Student: What surface does this antibody Fv cover on its target, an HTH cro/C1-type domain-containing protein?

The target sequence is MKNDLKVRRARHELTQSDLAEAVDVSRQTISAIEAGRYNPSLELAFHLAEYFDCSIEDIFEPPLTKEESQS

The starting design is VH: QVQLQQPGAELVKPGASVKMSCKASGYISIEYDMTWVKQRPGQGLEWIGDILLGAGIANYNEKFKSKATLTVDTSSSTAYMQLRSLTSEDSAVYYCARDPTTLRRTGEIKAYWGQGTSVTVSS VL: DIVLTQSPVSLAVSLGQRATISCRASESLDSSIGTYLYWYQQKPGQAPKLLIYRASNLQSGIPARFSGSGSRTDFTLTIHPVEADDVATYYCQQYSDDSITFGGGTKLEIK

The predicted pose of the binder on its target:
Amino acid sequence: MKNDLKVRRARHELTQSDLAEAVDVSRQTISAIEAGRYNPSLELAFHLAEYFDCSIEDIFEPPLTKEESQS
Amino acid sequence: QVQLQQPGAELVKPGASVKMSCKASGYISIEYDMTWVKQRPGQGLEWIGDILLGAGIANYNEKFKSKATLTVDTSSSTAYMQLRSLTSEDSAVYYCARDPTTLRRTGEIKAYWGQGTSVTVSS
Amino acid sequence: DIVLTQSPVSLAVSLGQRATISCRASESLDSSIGTYLYWYQQKPGQAPKLLIYRASNLQSGIPARFSGSGSRTDFTLTIHPVEADDVATYYCQQYSDDSITFGGGTKLEIK
């Protein structure tokens, strides 16, 4: 899942460990999300959005649906 | 309450491999790591590596990259470590642990350690 | 890798007195939101048990006679008053970047 989490984290001068502690996940979870290798749980996506005072869609690009991919 | 269950002991021959499990007895978040730690008799704690439960992505101490393989079965909440090419230097207790953290809702940190698996390498 | 150096290697303390254990890091463990240093107690035949997280915070269920202090590179675990149940080895641990390292341990005995 494409996202700009790394840019938002850097704007707040946070390490991956700092963000992980703030949203109660491991640093590896943050690293994997930033690399696009892991899609966060819905709960984590909301915690990230709340932490950065934005919406989930401001951080994460919604995946294409089958209907969208066929149009 | 989470408990991490490990087999108590493994007796193995030099040159063989051993695969040990670490099973959670309750809910654990897959957005956390399972960490593996080695302790030789009378010695300190040594980090082997950790694995992201939700993705199966492992991060290793360079010293153990050629010795250990970490895997996870997310459907059973079980992490595994395989040690290969065993020597007497591998005789140790091997712990699995969940990293310390602060739970957002409660602020409580829960650090969970298994009881350890004692590996003895002898002919 | 960050090296953690504990001192002393062992110490003997009378019941009721103060034990002081030092941990020195080869580089700062401070970040913008915290200090990633942890203290563990390990009794013979048992897994390590978390005492102190993020340098100075007492873990739930740990007696208040345990305390942690310090920042950047110099950290201290204090036990006061020492009780018989405190006979154990104590480890500091750092968690920063993508690595975990432990101090060499400090064995506490009652004299």

Tutor: It covers neighbouring helices and their connecting loops. With each chain numbered sequentially, VL lies over target S17, D18 and E21, while VH covers D24 to T29 and reaches Y38, S41 and L44. All structures and outcomes here are computed, not measured.

Student: VH D33 hydrogen-bonds to target S26 and Q28. Is complex formation favoured or disfavoured by VH D33S?

Tutor: Disfavoured, in the prediction. No reliable pose emerges, but serine may be too short to bridge both residues.

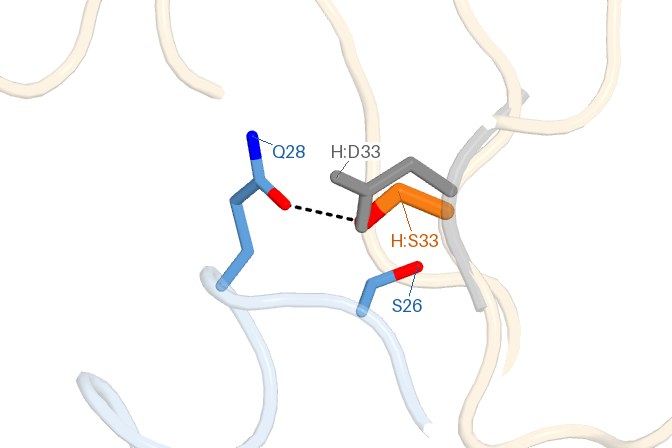
VH D33S beside target S26 and Q28, with the old side chain gray, the new one orange and target residues blue. In every panel, a dashed line is a polar contact in that particular model; the text counts only contacts that most of the models share.

Student: VH I57 rests against target R37, and VL I33 against D18. What happens to affinity with VH I57L and VL I33E?

Tutor: Predicted affinity falls sharply, and the pose is uncertain. A glutamate beside D18 could repel it, though either replacement may be responsible.

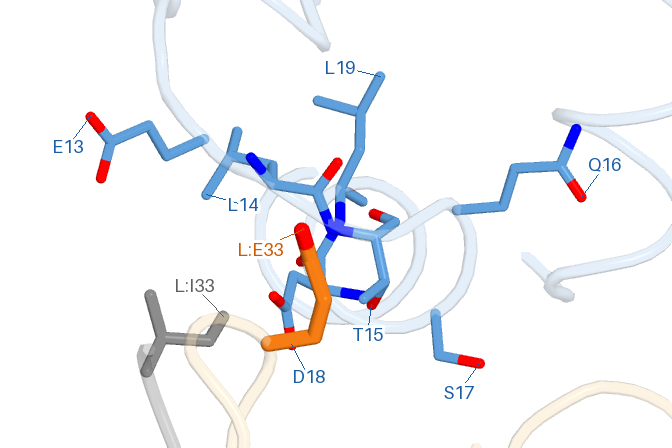
VL I33E, overlaid on the earlier pose, near target L14 and D18.

Student: VH D50 hydrogen-bonds to target Q28, and VH L52 lies against Q28 and T29. Is binding better after VH D50I/L52I?

Tutor: No, it is predicted to be much worse, with no dependable pose. Isoleucine cannot keep that hydrogen bond, and its branching might fit poorly at 52.

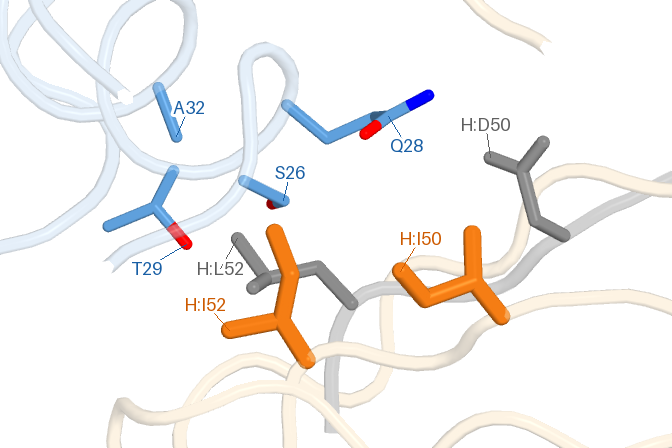
VH D50I/L52I near target Q28 and T29.

Student: VH D33 and L52 both meet target Q28, which VH I51 only grazes. Is the VH D33L/I51Q/L52S variant a stronger binder?

Tutor: No, the prediction is far weaker and the placement unclear. Losing both a polar partner and a nonpolar cover for Q28 is a plausible cause.

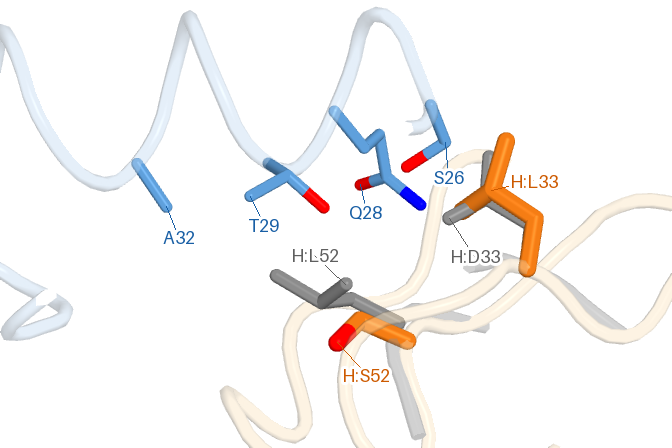
VH D33L/L52S, overlaid on the earlier pose, near target S26, Q28 and T29.

Student: VL G34 makes no lasting contact. Does VL G34Y favour complex formation?

Tutor: It does in the model, and this becomes the best design so far. The ring lies against target D18 and E21, and VL I33 now reaches L14. Tyrosine probably covers helix surface that glycine leaves bare.

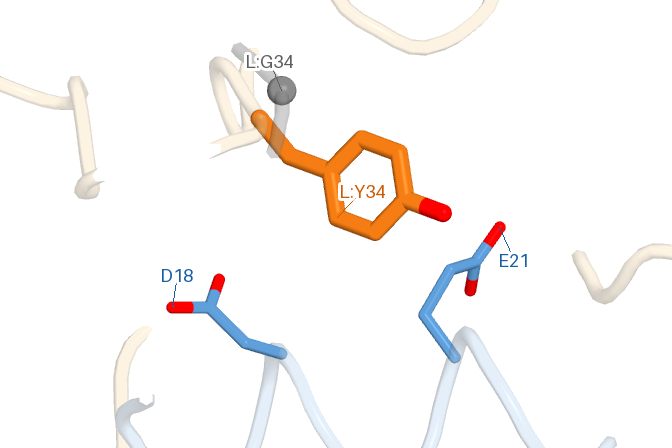
VL G34Y beside target D18 and E21.

Student: VL I33 now touches target L14 and D18, and VL R54 forms a salt bridge with E21. What does VL I33W/R54K do to affinity?

Tutor: Computed affinity falls. Both new residues keep those contacts, while VL S32 loses a hydrogen bond to the target E13 backbone. Tryptophan's bulk may matter, but the contacts don't settle it.

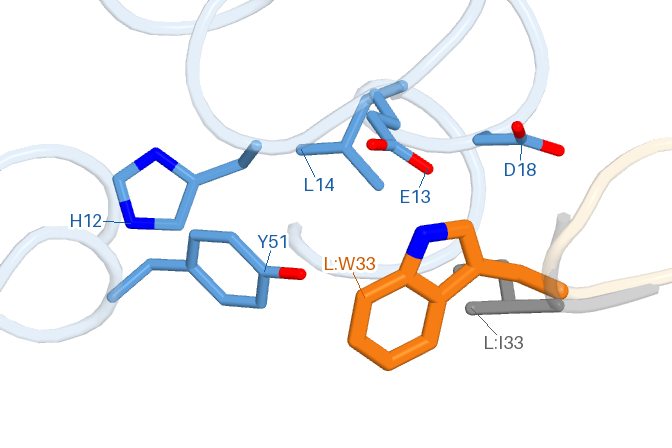
VL I33W near target E13, L14 and D18.

Student: VL Y36 rests on target S17 and hydrogen-bonds to D18 and to both residues' backbones. Is binding better after VL Y36H?

Tutor: No, it is modelled as worse. Histidine still touches S17 and bonds to D18, but the backbone bonds go, as does one from VH T102 to E21. The shorter side chain probably lacks the reach.

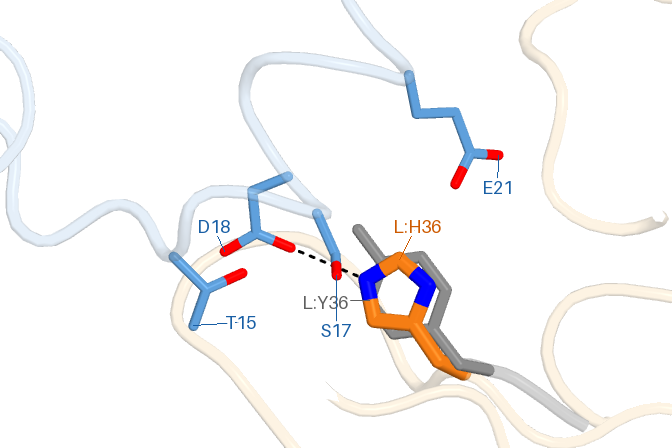
VL Y36H beside target S17 and D18.

Student: Does VL Y36H give a stronger binder together with VH D33Q, at the position bonding to target S26 and Q28?

Tutor: No, a much weaker one is predicted, without a trustworthy pose. The drop exceeds that of Y36H alone, suggesting that glutamine, like serine, substitutes poorly for this aspartate.

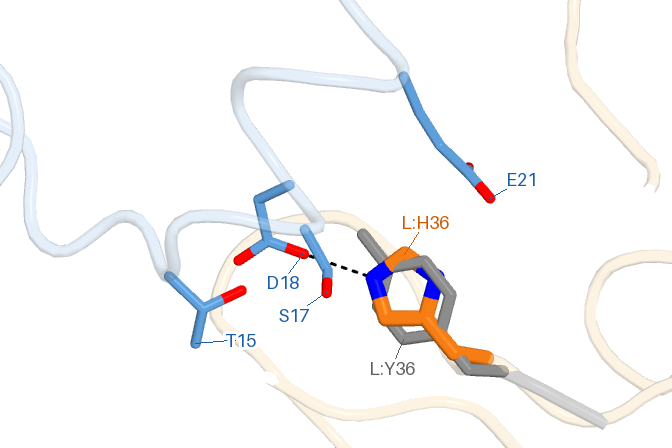
VL Y36H near target S17, D18 and E21.

Student: VH P100 just brushes target E21, and VL Q59 has no regular contact. Do VH P100R and VL Q59A favour the complex?

Tutor: They are predicted to, and both are carried forward. R100 forms a salt bridge with E21, although VH I57 loses a bond to Q28 and VH R104 leaves H47. VL A59 stays off the target, so the charge pair is the likelier cause, but it isn't tested alone.

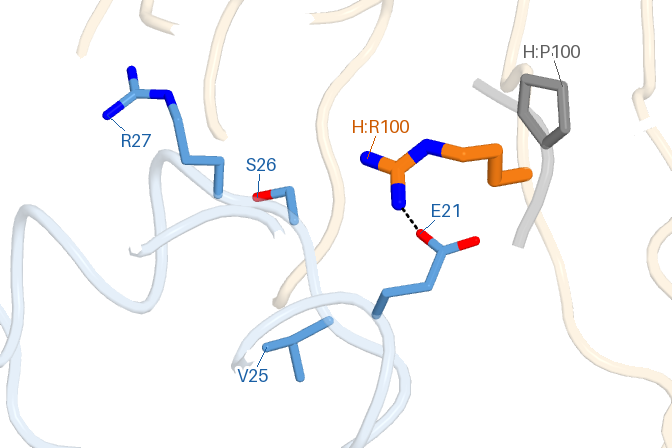
VH P100R near target E21.

Student: VH E31 nestles among target V25, T29, Y38 and L44, hydrogen-bonding to S26, T29, Y38 and S41. VL Y36 holds S17 and D18. How does affinity respond to VH E31M with VL Y36R?

Tutor: It drops steeply in the prediction, and no pose is convincing. Methionine cannot reproduce the carboxylate's hydrogen bonds, though the arginine may share the blame.

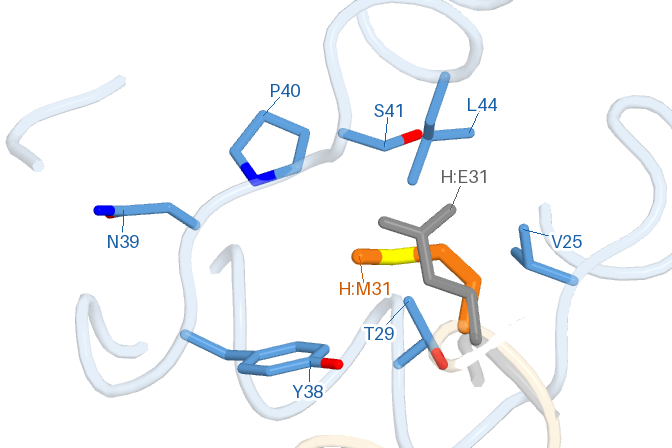
VH E31M among target V25, T29, Y38, S41 and L44.

Student: Back to VL I33, against target L14 and D18. Is binding better after VL I33Y?

Tutor: Predicted binding is about unchanged, so isoleucine stays. Tyrosine keeps those contacts and bonds to the target H12 backbone, while VL S32 loses its bond to E13. The two may cancel.

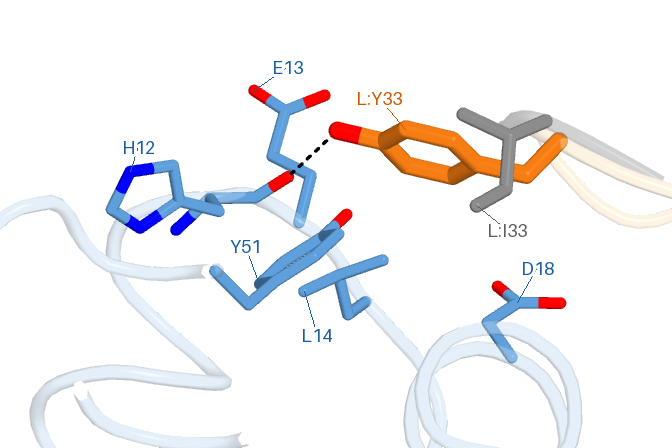
VL I33Y near target H12, E13, L14 and D18.

Student: VL Y34 covers target D18 and E21. Is the VL Y34K variant a stronger binder?

Tutor: No, it is computed to be far weaker, with its pose in doubt. Despite the acidic neighbours, this spot seems to prefer a broad ring to a flexible positive charge.

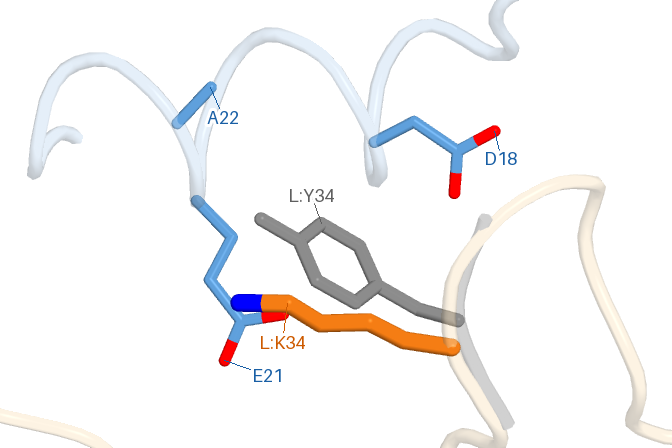
VL Y34K near target D18, E21 and A22.

Student: VH L103 has no steady contact, VL I33 touches target L14 and D18, and VL R54 pairs with E21. Is the complex favoured by VH L103S with VL I33Y/R54L?

Tutor: Favoured, by prediction, making this the best design so far. VL Y33 again bonds to H12 as VL S32 loses E13. VL L54 touches E21 without a salt bridge, and VH S103 stays off the target. VH Y32 gains a bond to the D24 backbone, while VH D33 packs less against S26. Since I33Y alone is neutral, the other replacements or the combination probably matter. Perhaps VH R100 makes a second charge at E21 unnecessary.

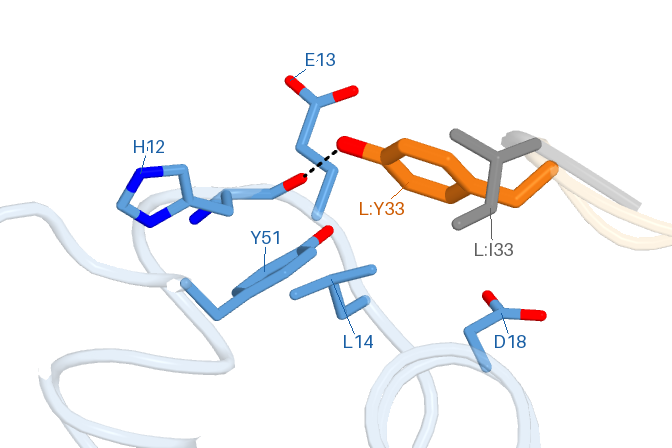
VL I33Y beside target H12, L14 and D18.

Student: VH K110, VL Y95 and VL S96 have no persistent contacts here. What happens to affinity with VH K110G and VL Y95K/S96N?

Tutor: Modelled affinity holds steady, and none is kept. Of the three, only VL N96 reaches the target, grazing S17. VH R105 gains contact with H47 while VH Y32 loses its D24 backbone bond, possibly an even trade.

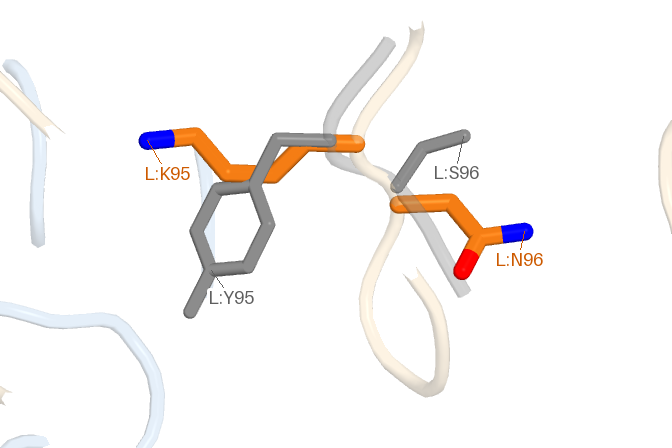
VL Y95K/S96N, with no target residue close enough to draw.

Student: VH I51 skims target Q28, VL S31 hydrogen-bonds to D18, and VL Y33 meets H12, L14 and D18. Is binding better after VH I51V with VL S31E/Y33F?

Tutor: No, it is expected to be far worse, and the pose is unresolved. One suspect is the glutamate, which puts a negative charge where D18 has a hydrogen-bond donor.

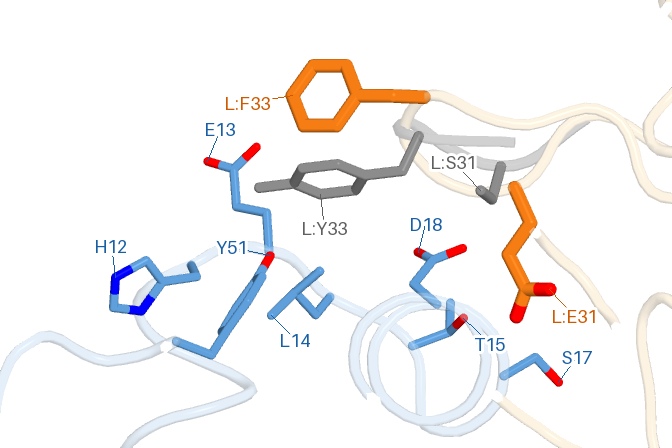
VL S31E/Y33F, overlaid on the earlier pose, near target H12, L14 and D18.

Student: Take VH I51 again, plus VL Y34 on target D18 and E21, and VL Y36 on S17 and D18. Does VH I51T with VL Y34F/Y36R bind more strongly?

Tutor: No, much more weakly in the model. VH T51 and VL F34 keep their predecessors' contacts. VL R36 forms a salt bridge with D18 but lacks the backbone bonds. That loss may outweigh new bonds from VH R104 to A22 and VL D97 to S17.

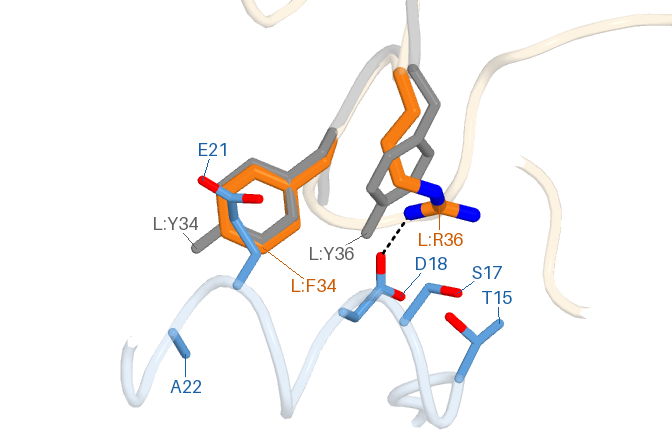
VL Y34F/Y36R near target S17, D18 and E21.

Student: VH R100 pairs with target E21, and VL Y36 bonds to S17 and D18. Do VH R100L and VL Y36R favour complex formation?

Tutor: They are predicted to disfavour it strongly. Leucine leaves E21, and arginine again trades backbone bonds for a D18 salt bridge. Either could contribute, and extra packing between VH D33 and S26 doesn't compensate.

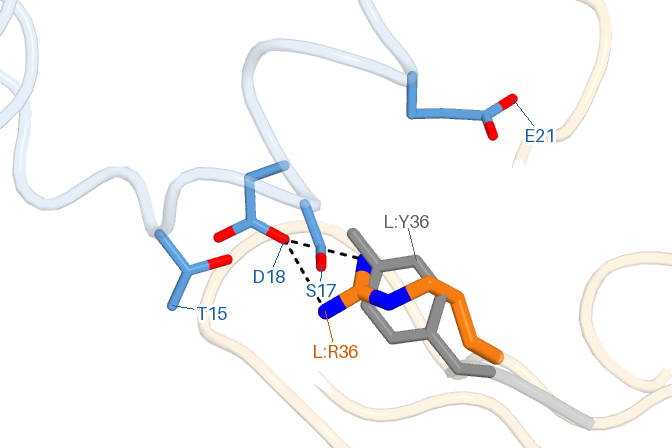
VL Y36R beside target S17 and D18.

Student: VL Y33 bonds to the target H12 backbone and covers L14 and D18. What happens to affinity with VL Y33F alone?

Tutor: Predicted affinity barely moves, and tyrosine stays. Phenylalanine keeps the packing without the H12 bond, and VH T101 gains a bond to D24. The hydroxyl looks dispensable, which points to VL S31E or VH I51V in the earlier triple replacement.

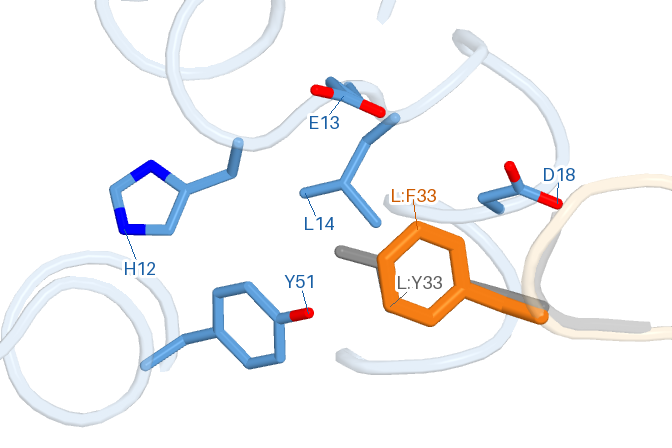
VL Y33F near target H12, L14 and D18.

Student: Which design is best overall?

Tutor: The one carrying VH P100R/L103S and VL I33Y/G34Y/R54L/Q59A. It is predicted to bind far better than the start, with moderate confidence in the interface.

Its sequence is VH: QVQLQQPGAELVKPGASVKMSCKASGYISIEYDMTWVKQRPGQGLEWIGDILLGAGIANYNEKFKSKATLTVDTSSSTAYMQLRSLTSEDSAVYYCARDRTTSRRTGEIKAYWGQGTSVTVSS VL: DIVLTQSPVSLAVSLGQRATISCRASESLDSSYYTYLYWYQQKPGQAPKLLIYLASNLASGIPARFSGSGSRTDFTLTIHPVEADDVATYYCQQYSDDSITFGGGTKLEIK

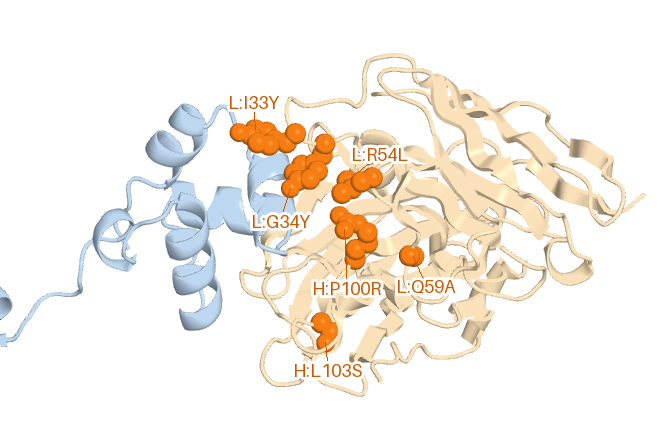
The whole final complex, with the target pale blue, the binder pale orange and side chains that differ from the start as orange spheres.

Student: So what does this target want from a binder?

Tutor: On VH, the predictions favour keeping E31 bonded to target Y38 and S41, Y32 against D24, and D33, D50 and L52 around Q28. Of these, only D33 is tested alone. They also favour arginine at VH 100, facing E21.

On VL, they favour tyrosine at 34 over D18 and E21, tyrosine at 36 reaching the helix backbone, and a small donor at 31 for D18. Position 33 accepts isoleucine, tyrosine or phenylalanine against L14, and 54 can be leucine in the final setting. VL D98 supplies a salt bridge to R27.

They disfavour variants that strip polar partners from Q28, put glutamate beside D18, or swap the tyrosines at VL 34 and 36 for basic residues. On this acidic helix, an opposite charge appears to be no substitute for a well-fitted ring.